Scientist: What surface does this nanobody cover on its target, a TIGR02530 family flagellar biosynthesis protein from Sporolactobacillaceae?

The target sequence is MFAQALAAQAGTPLKISKHAQARIAERDIEIKPEQWRAIYEKLNEAKAMGIREPLVLTKDKAIVVSAKNDTVITVMNRSEAKTHIFSNIDGAILLDD

The starting nanobody is QVQLQESGGGVVGPGGSLRLACAFSGRTEGIIAIAWFRQTPGEERDFVAAIYWDDGFTSYGDFVEGRFTITRDNAKNTVNLQMNFLKPEDTADYYCAAFARRSDDIASFYWGQGTQVTVSS

A model of the two together, with the target as the first chain:
């Protein structure tokens, strides 16, 4: 099931950019509806703190999200995120799963 | 809240060296990483270097090209940036930042006030 469909199934208005959809498909990444829901809920908390482009960190993945546009911009492996976290983000959402 | 204070900035000739220090205090339990950024007037802040608290992993901006080294000194509660082979384009305000938890699930940056580095003949 495509990532956009799973985000919609979770009842969130999250959009998945064309680039992020390609990355998810290319790497056979699965993000389940409950994970999409958790991302959206925490994105709202991050917005309240003034965070505009949080990095969502799961156990094995990192997901860049635009809080302004409610859009997933890109996805990467957790290890890659350690070098990326300081480039263009202003906060993080820490999810264990 | 974590509090940060930079020091060690100054004026140096091309090819010279400086050592910046970031002293941190206050609520330090939530620190994930300490980083250095730099900014010239009218430009966005550039990432310089970071060190992660739990495993000591370090990361550097591409423009560093092996010239800078970030280290943590636990005895002094500082994170230091050794800058070697300085170039005029390294002239900037250098900011220390802590990437630290604000809540159980959300982290963001706490910023120092900056220290000026000027590389000129």
């Amino acid at each position: 099931m495509f990532a956009q469909a799973l985000a919609a199934q979770a009842g969130t208005p999250l959009k998945i950019s064309k680039h992020a959809q390609a990355r998810i498909a290319e790497r056979d990444i699965e993000i389940k509806p409950e994970q999409w829901r958790a991302i959206y809920e925490k994105l709202n908390e991050a917005k309240a703190m003034g965070i505009r482009e949080p990095l969502v960190l799961t156990k094995d993945k990192a997901i860049v999200v635009s809080a302004k546009n409610d859009t997933v911009i890109t996805v990467m492996n957790r290890s890659e995120a350690k070098t990326h976290i300081f480039s263009n983000i202003d906060g993080a959402i820490l999810l264990d799963d | 809240q974590v509090q940060l204070q930079e020091s060690g900035g100054g004026v140096v000739g091309p090819g010279g060296s400086l050592r910046l220090a970031c002293a941190f205090s206050g609520r330090t339990e939530g620190i994930i990483a300490i980083a250095w950024f730099r900014q010239t007037p009218g430009e966005e802040r550039d990432f310089v270097a970071a060190i992660y608290w739990d495993d000591g992993f370090t990361s550097y901006g591409d423009f560093v090209e092996g010239r800078f080294t970030i280290t943590r000194d636990n005895a002094k509660n500082t994170v230091n940036l050794q800058m070697n082979f300085l170039k005029p384009e390294d002239t900037a305000d250098y900011y220390c930042a802590a990437f630290a938890r604000r809540s159980d699930d959300i982290a963001s940056f706490y910023w120092g006030q900056g220290t000026q580095v000027t590389v000129s003949s």

Colleague: Its CDR3 lies along a target helix bearing Lys42, Glu45, Ala46 and Met49, and a strand running from Ala92 to Leu94. CDR2 and nearby residues cover target Lys82 and Phe86. Numbering is sequential along each chain, with no antibody scheme. All structures and outcomes here come from prediction, with no measurement of binding.

Scientist: The first mutant has Tyr52 to Trp, Phe57 to Glu and Ala107 to Asp. Tyr52 touches target Lys82 and Phe86, Phe57 touches Lys82 and Thr83, and Ala107 hydrogen-bonds to Ala92, backbone to backbone. Tighter or looser?

Colleague: Far looser, by prediction, with no reliable docking. Burying a charge beside the target strand may be costly, but any of the three could be responsible.

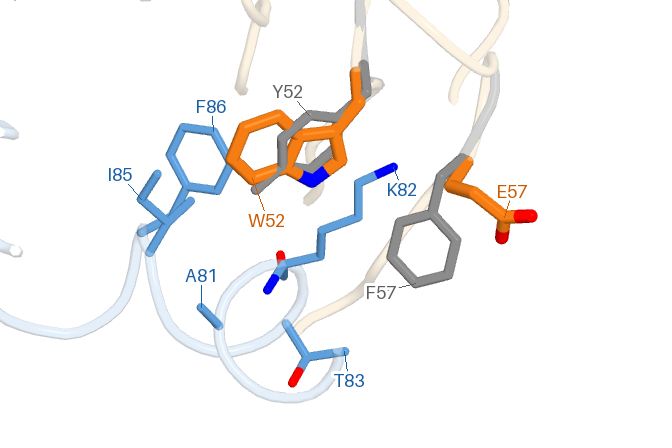
Tyr52 to Trp and Phe57 to Glu on the earlier pose near target Lys82 and Phe86, with old side chains gray, new ones orange and target residues blue. Dashes in these pictures mark polar contacts in a single prediction; some don't hold up in repeat predictions, and the text doesn't count them.

Scientist: Ile106 in CDR3 rests against target Glu45, Ala46 and Met49. Explain briefly how Ile106 to Val changes binding.

Colleague: It erodes predicted binding. Valine keeps only Met49, and although nanobody Phe109 picks up target Ile85 and Ile89, Phe57 loses Thr83. Isoleucine's extra carbon probably helps fill the space against the helix.

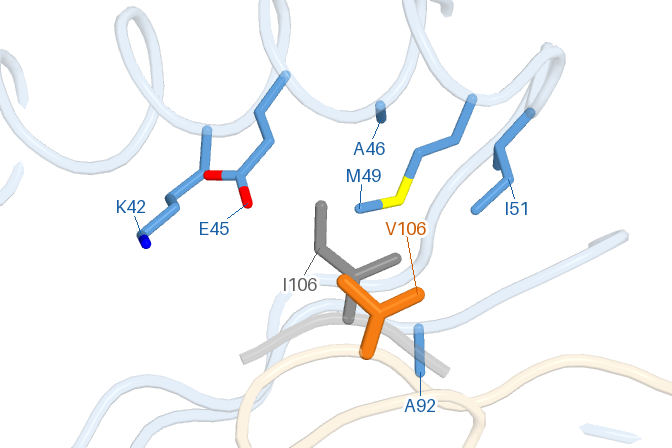
Ile106 to Val beside target Glu45, Ala46 and Met49.

Scientist: Back to the start, then. Ser108 touches target Ile51. Does combining Tyr52 to Glu, Ala107 to Met and Ser108 to Ile weaken binding?

Colleague: Yes, severely in the model, which finds no convincing complex. Larger side chains at 107 and 108 might crowd the target, though the loss of Tyr52's ring confounds that.

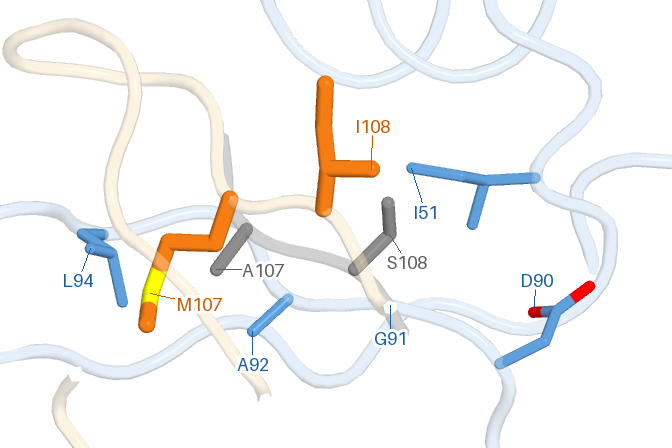
Ala107 to Met and Ser108 to Ile on the earlier pose, near target Ile51 and Ala92.

Scientist: Phe109 in CDR3 leans on target Phe86 and Asp90. If I introduce Tyr52 to Ile, Ala107 to Val and Phe109 to Thr, does binding go down?

Colleague: Yes, predicted binding drops sharply, and the placement becomes uncertain. Branched valine may fit poorly by the strand, and threonine offers less nonpolar surface than Phe109.

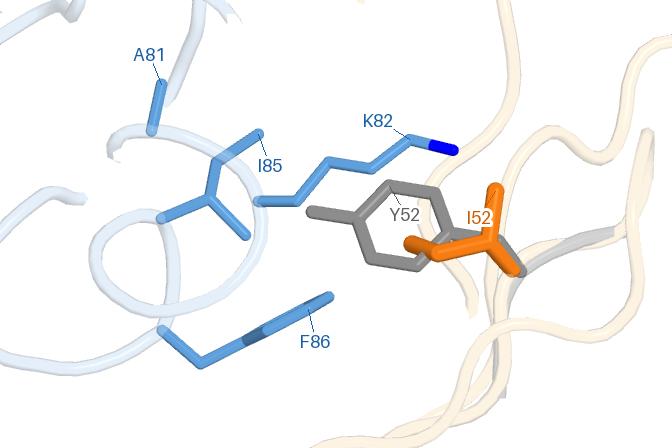
Tyr52 to Ile on the earlier pose, near target Lys82 and Phe86.

Scientist: Next come Ile32 to Thr, Asp54 to Glu and Phe57 to Ile. Ile32 in CDR1 grazes target Leu94, Asp54 grazes Lys82, and Phe57 covers Lys82 and Thr83. Tighter or looser?

Colleague: Much looser, as computed, with no dependable arrangement. Losing Phe57's flat ring could matter, but these modest contacts don't explain so large a fall.

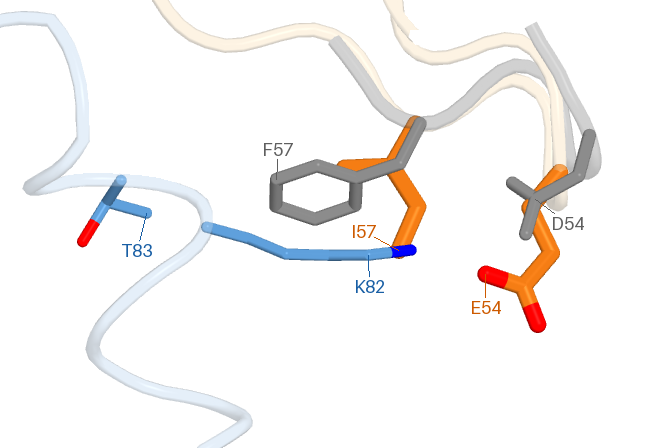
Phe57 to Ile and Asp54 to Glu on the earlier pose, beside target Lys82 and Thr83.

Scientist: Arg101 in CDR3 lies against target Leu94. How do Tyr52 to Trp, Arg101 to Glu and Phe109 to Gln together change binding?

Colleague: They badly erode it in the prediction, leaving no trustworthy complex. Glutamate and glutamine are plausibly poor partners for nonpolar Leu94 and Phe86, and tryptophan may be too big.

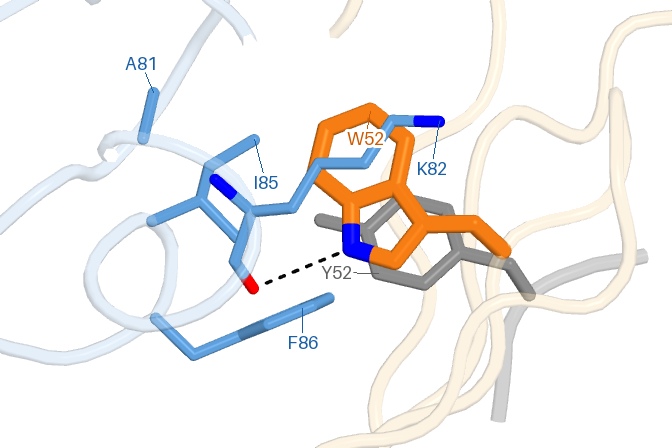
Tyr52 to Trp near target Lys82, Ile85 and Phe86.

Scientist: Ala33 brushes target Phe86, Arg102 rests on Met49, and Ser103 just reaches Met49. Do Ala33 to Leu, Arg102 to Phe and Ser103 to Asp weaken binding?

Colleague: Yes, greatly, according to the model, which cannot settle on a binding mode. Leucine may crowd Phe86, or aspartate may be repelled by target Glu45.

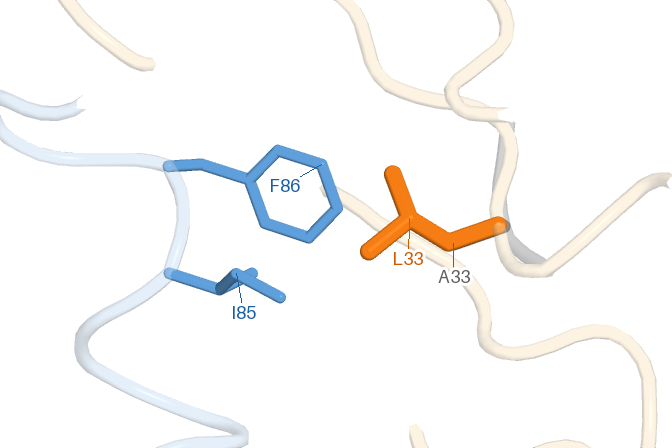
Ala33 to Leu on the earlier pose, beside target Ile85 and Phe86.

Scientist: Ile32 and Arg101 both meet target Leu94, and Ser103 skims Met49. With Ile32 to Leu, Arg101 to Leu and Ser103 to Thr, does binding go down?

Colleague: No, predicted binding goes up, and this becomes the best design so far. Thr103 settles against Met49, perhaps through its added methyl, while Leu101 only grazes Leu94 and Leu32 has no lasting contact. Nanobody Asp54 gains a salt bridge to target Lys82 and Tyr52 reaches Ile85, although Asp105 moves near the like-charged Glu45. No single mutation can take the credit.

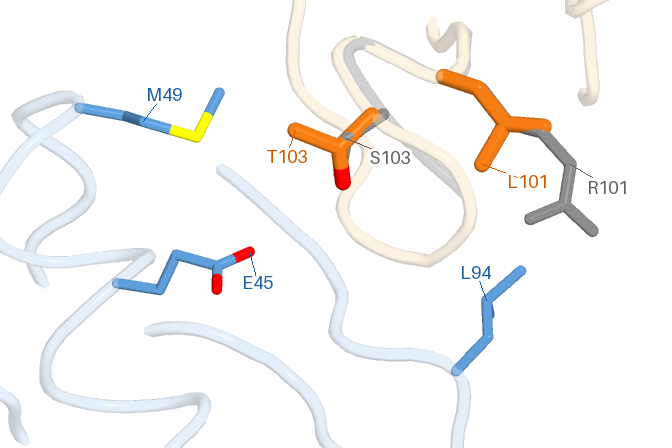
Ser103 to Thr and Arg101 to Leu, with target Glu45, Met49 and Leu94.

Scientist: On that design, Phe99 in CDR3 touches target Ile85, Phe86, Gly91 and Ala92. Tighter or looser after Tyr52 to His, Phe99 to Tyr and Ala107 to Asp?

Colleague: Far looser in the prediction, with no credible docking. Tyrosine's hydroxyl may lack room there. Ala107 has now changed in several poor mutants, but always alongside Tyr52.

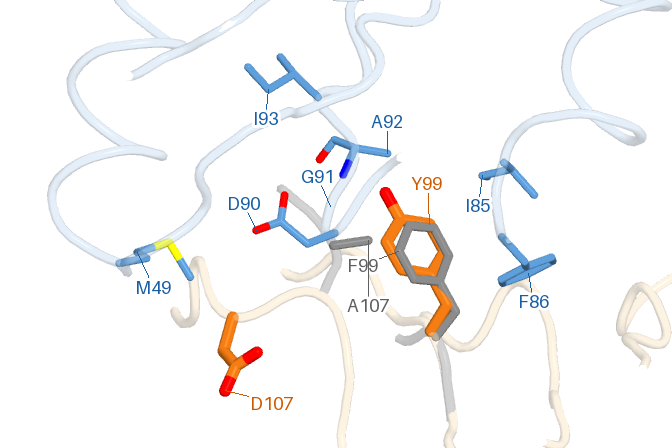
Phe99 to Tyr and Ala107 to Asp on the earlier pose, near target Phe86, Gly91 and Ala92.

Scientist: Asp54 and Asp55 form salt bridges with target Lys82, whose backbone hydrogen-bonds to Tyr52. What do Tyr52 to Trp, Asp54 to Thr and Asp55 to Leu do?

Colleague: They sharply reduce predicted binding, and the complex becomes unreliable. Stripping Lys82 of its acidic partners is a likely cause, though tryptophan may contribute.

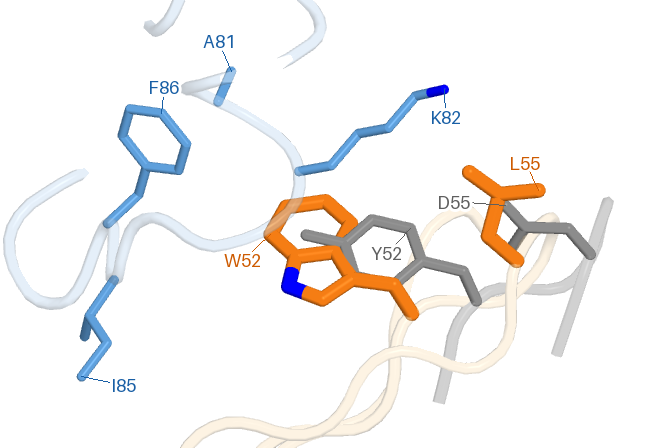
Tyr52 to Trp and Asp55 to Leu around target Lys82 and Phe86.

Scientist: Ala35 sits against target Phe86, as does Phe99, and Leu101 grazes Leu94. Do Ala35 to Lys, Phe99 to Leu and Leu101 to Phe weaken binding?

Colleague: Yes, heavily, as modelled, with no clear placement. A long, charged lysine seems ill suited to a small space against a phenyl ring, but the mutations aren't separated here.

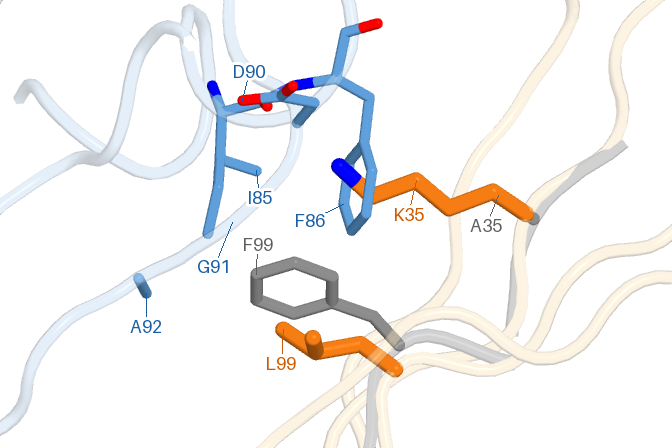
Phe99 to Leu and Ala35 to Lys on the earlier pose, near target Ile85 and Phe86.

Scientist: If I introduce Ala35 to Arg, Ile106 to Leu and Ala107 to Asn, at the contacts with target Phe86, the Met49 helix and Ala92 respectively, does binding go down?

Colleague: Yes, it is expected to plunge, and no docking is convincing. Again a large cation faces Phe86, and the other mutations may disturb how CDR3 fits between helix and strand.

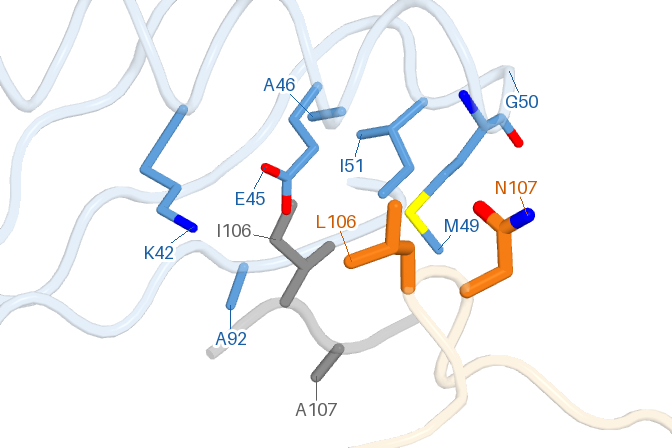
Ile106 to Leu and Ala107 to Asn on the earlier pose, near target Ala46, Met49 and Ala92.

Scientist: Phe57 meets target Lys82 and Thr83, Ile106 the Met49 helix, and Phe109 meets Phe86 and Asp90. Tighter or looser after Phe57 to Tyr, Ile106 to Ser and Phe109 to Tyr?

Colleague: Much looser, by prediction, without a dependable complex. Serine is my main suspect, since even valine at 106 loses ground, though the added ring hydroxyls could also hurt.

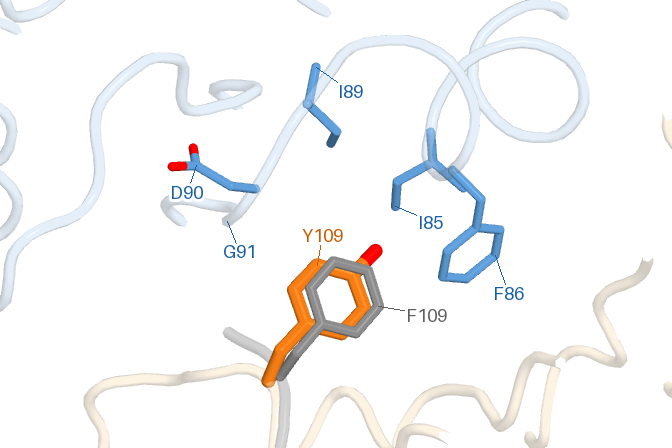
Phe109 to Tyr on the earlier pose, near target Phe86, Ile89 and Asp90.

Scientist: How does Phe99 to Leu alone change binding, given that ring's contacts with target Ile85, Phe86, Gly91 and Ala92?

Colleague: It boosts predicted binding, giving a new best design so far. Leucine keeps these partners except Ile85. Nanobody Arg102 gains a hydrogen bond to the target Met49 backbone and Phe109 reaches Ile89, while Ser108 leaves Ile51. A smaller nonpolar side chain may let CDR3 settle better. So the earlier trouble with this mutation probably came from its companions, Lys35 or Phe101.

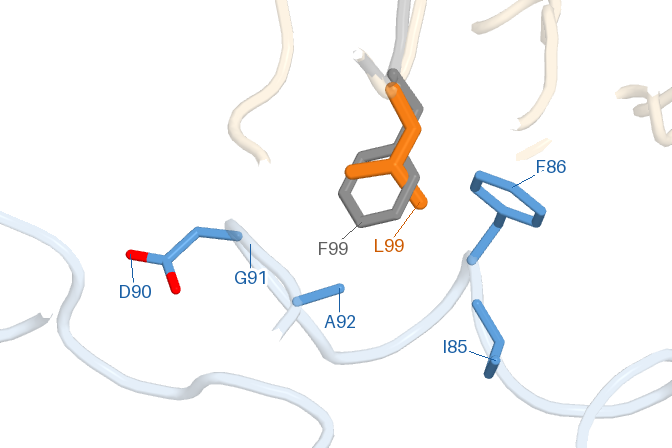
Phe99 to Leu beside target Phe86, Gly91 and Ala92.

Scientist: Keeping Leu99, take Ile34 to Met, Tyr52 to Thr and Asp105 to Ser. Ile34 has no regular target contact, and Tyr52 holds Lys82 and Phe86. Asp105 forms a salt bridge with Lys42, lies near Glu45 and shares a backbone hydrogen bond with Leu94. Does this weaken binding?

Colleague: No, predicted binding looks about the same, so the mutant isn't kept. Met34 and Thr52 make no lasting contact, while Ser105 hydrogen-bonds to Lys42 and keeps the Leu94 backbone bond. Ser108 regains Ile51, but the Ala35 contact, Asp54 salt bridge and Arg102 hydrogen bond go. Tyr52's ring appears dispensable here.

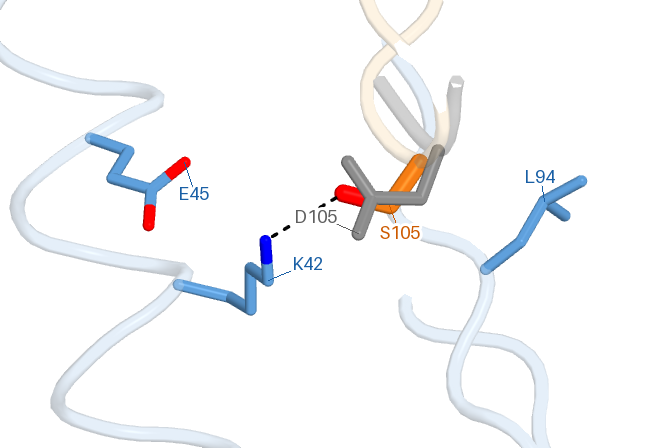
Asp105 to Ser with target Lys42, Glu45 and Leu94.

Scientist: And if I introduce only Asp105 to Ser, at that same Lys42 salt bridge, does binding go down?

Colleague: No, it holds steady in the model, and Asp105 stays. Serine again hydrogen-bonds to target Lys42 and preserves the backbone bond to Leu94. Relief from Glu45's repulsion may offset the lost salt bridge.

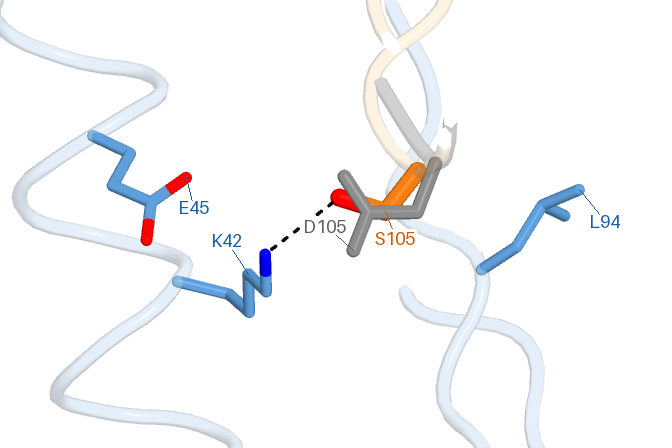
Asp105 to Ser alone, near target Lys42, Glu45 and Leu94.

Scientist: Ala50 in CDR2 touches target Phe86, like Tyr52. Tighter or looser after Ile34 to Met, Ala50 to Pro and Tyr52 to Thr?

Colleague: Tighter, as predicted, making this the best design so far. None of the new residues touches the target consistently. Framework Phe47 gains target Ser87 and Ser108 regains Ile51, while Ala35 and Phe37 lose Phe86 and Leu99 loses Ala92. The contacts don't explain the gain. Proline may reshape the base of CDR2, but it never appears alone.

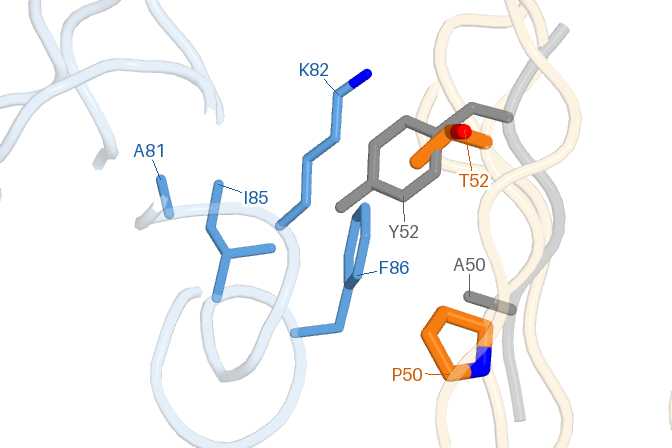
Tyr52 to Thr and Ala50 to Pro near target Lys82 and Phe86.

Scientist: Now Asp54 grazes target Lys82, Leu101 rests on Leu94 and Ser108 on Ile51. How do Asp54 to Ser, Leu101 to Tyr and Ser108 to Asn change binding?

Colleague: They greatly erode predicted binding, with no believable docking. The larger residues at 101 and 108 may crowd their nonpolar partners, though I can't exclude the lost charge.

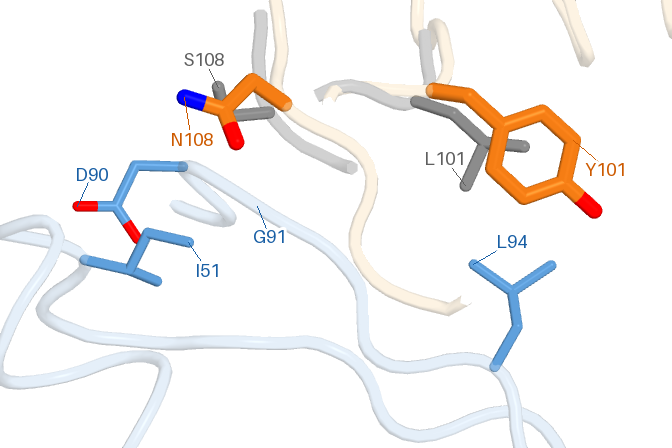
Ser108 to Asn and Leu101 to Tyr on the earlier pose, near target Ile51 and Leu94.

Scientist: In the best design so far, Leu99 lies against target Gly91. Does Leu99 to Ala weaken binding?

Colleague: Yes, drastically in the prediction, which no longer places the nanobody reliably. Alanine probably leaves a cavity or fails to support CDR3. Phenylalanine is tolerated here in earlier designs, but leucine seems the better size.

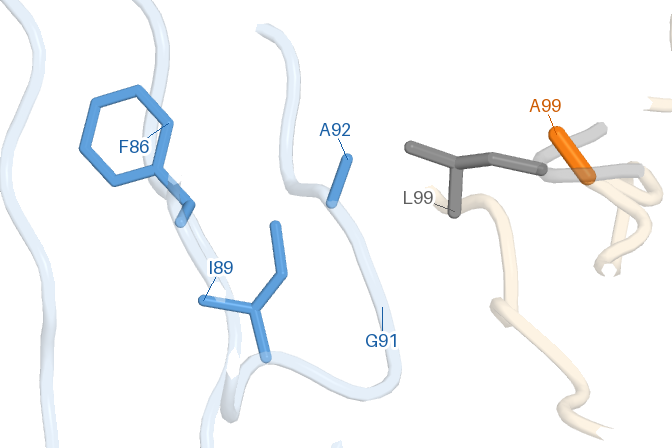
Leu99 to Ala on the earlier pose, near target Phe86, Gly91 and Ala92.

Scientist: Which design comes out best overall?

Colleague: The one carrying Ile32 to Leu, Ile34 to Met, Ala50 to Pro, Tyr52 to Thr, Phe99 to Leu, Arg101 to Leu and Ser103 to Thr. It is predicted to bind far better than the start, with a confidently modelled interface.

Its sequence is QVQLQESGGGVVGPGGSLRLACAFSGRTEGILAMAWFRQTPGEERDFVAPITWDDGFTSYGDFVEGRFTITRDNAKNTVNLQMNFLKPEDTADYYCAALALRTDDIASFYWGQGTQVTVSS

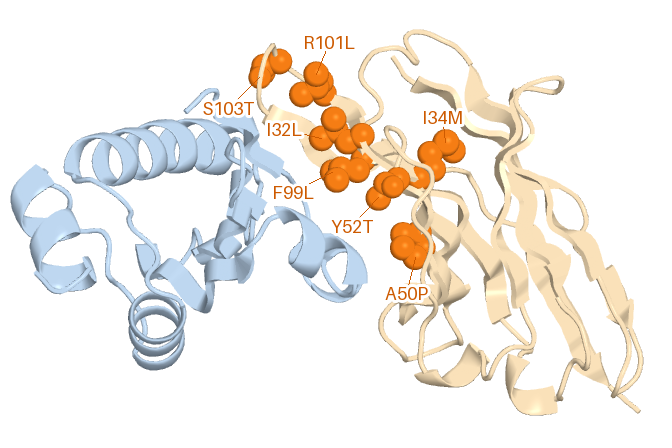
The whole final complex, with the target pale blue, the nanobody pale orange and side chains that differ from the start as orange spheres.

Scientist: So what does this target want from a binder?

Colleague: The predictions favor an interface carried mainly by CDR3. The clearest preferences are a medium nonpolar residue, leucine, at 99 against target Gly91, and isoleucine at 106 against Glu45, Ala46 and Met49. Binder positions 105 and 107 bond to the target strand through their backbones, with aspartate or serine at 105 facing Lys42, and probably a small residue at 107.

Around that core, the favored design sets Leu32 and Leu101 against target Leu94, Arg102 and Thr103 against Met49, Ser108 against Ile51, Phe109 against Asp90 and Phe47 against Ser87, with acidic Asp55 paired to Lys82. An aromatic ring at 52 isn't required.

The predictions argue against shrinking Leu99 or Ile106. More tentatively, since the evidence comes from combined mutations, they disfavor large cations at 35, bigger side chains at 107 and 108, and removing the acids that face target Lys82.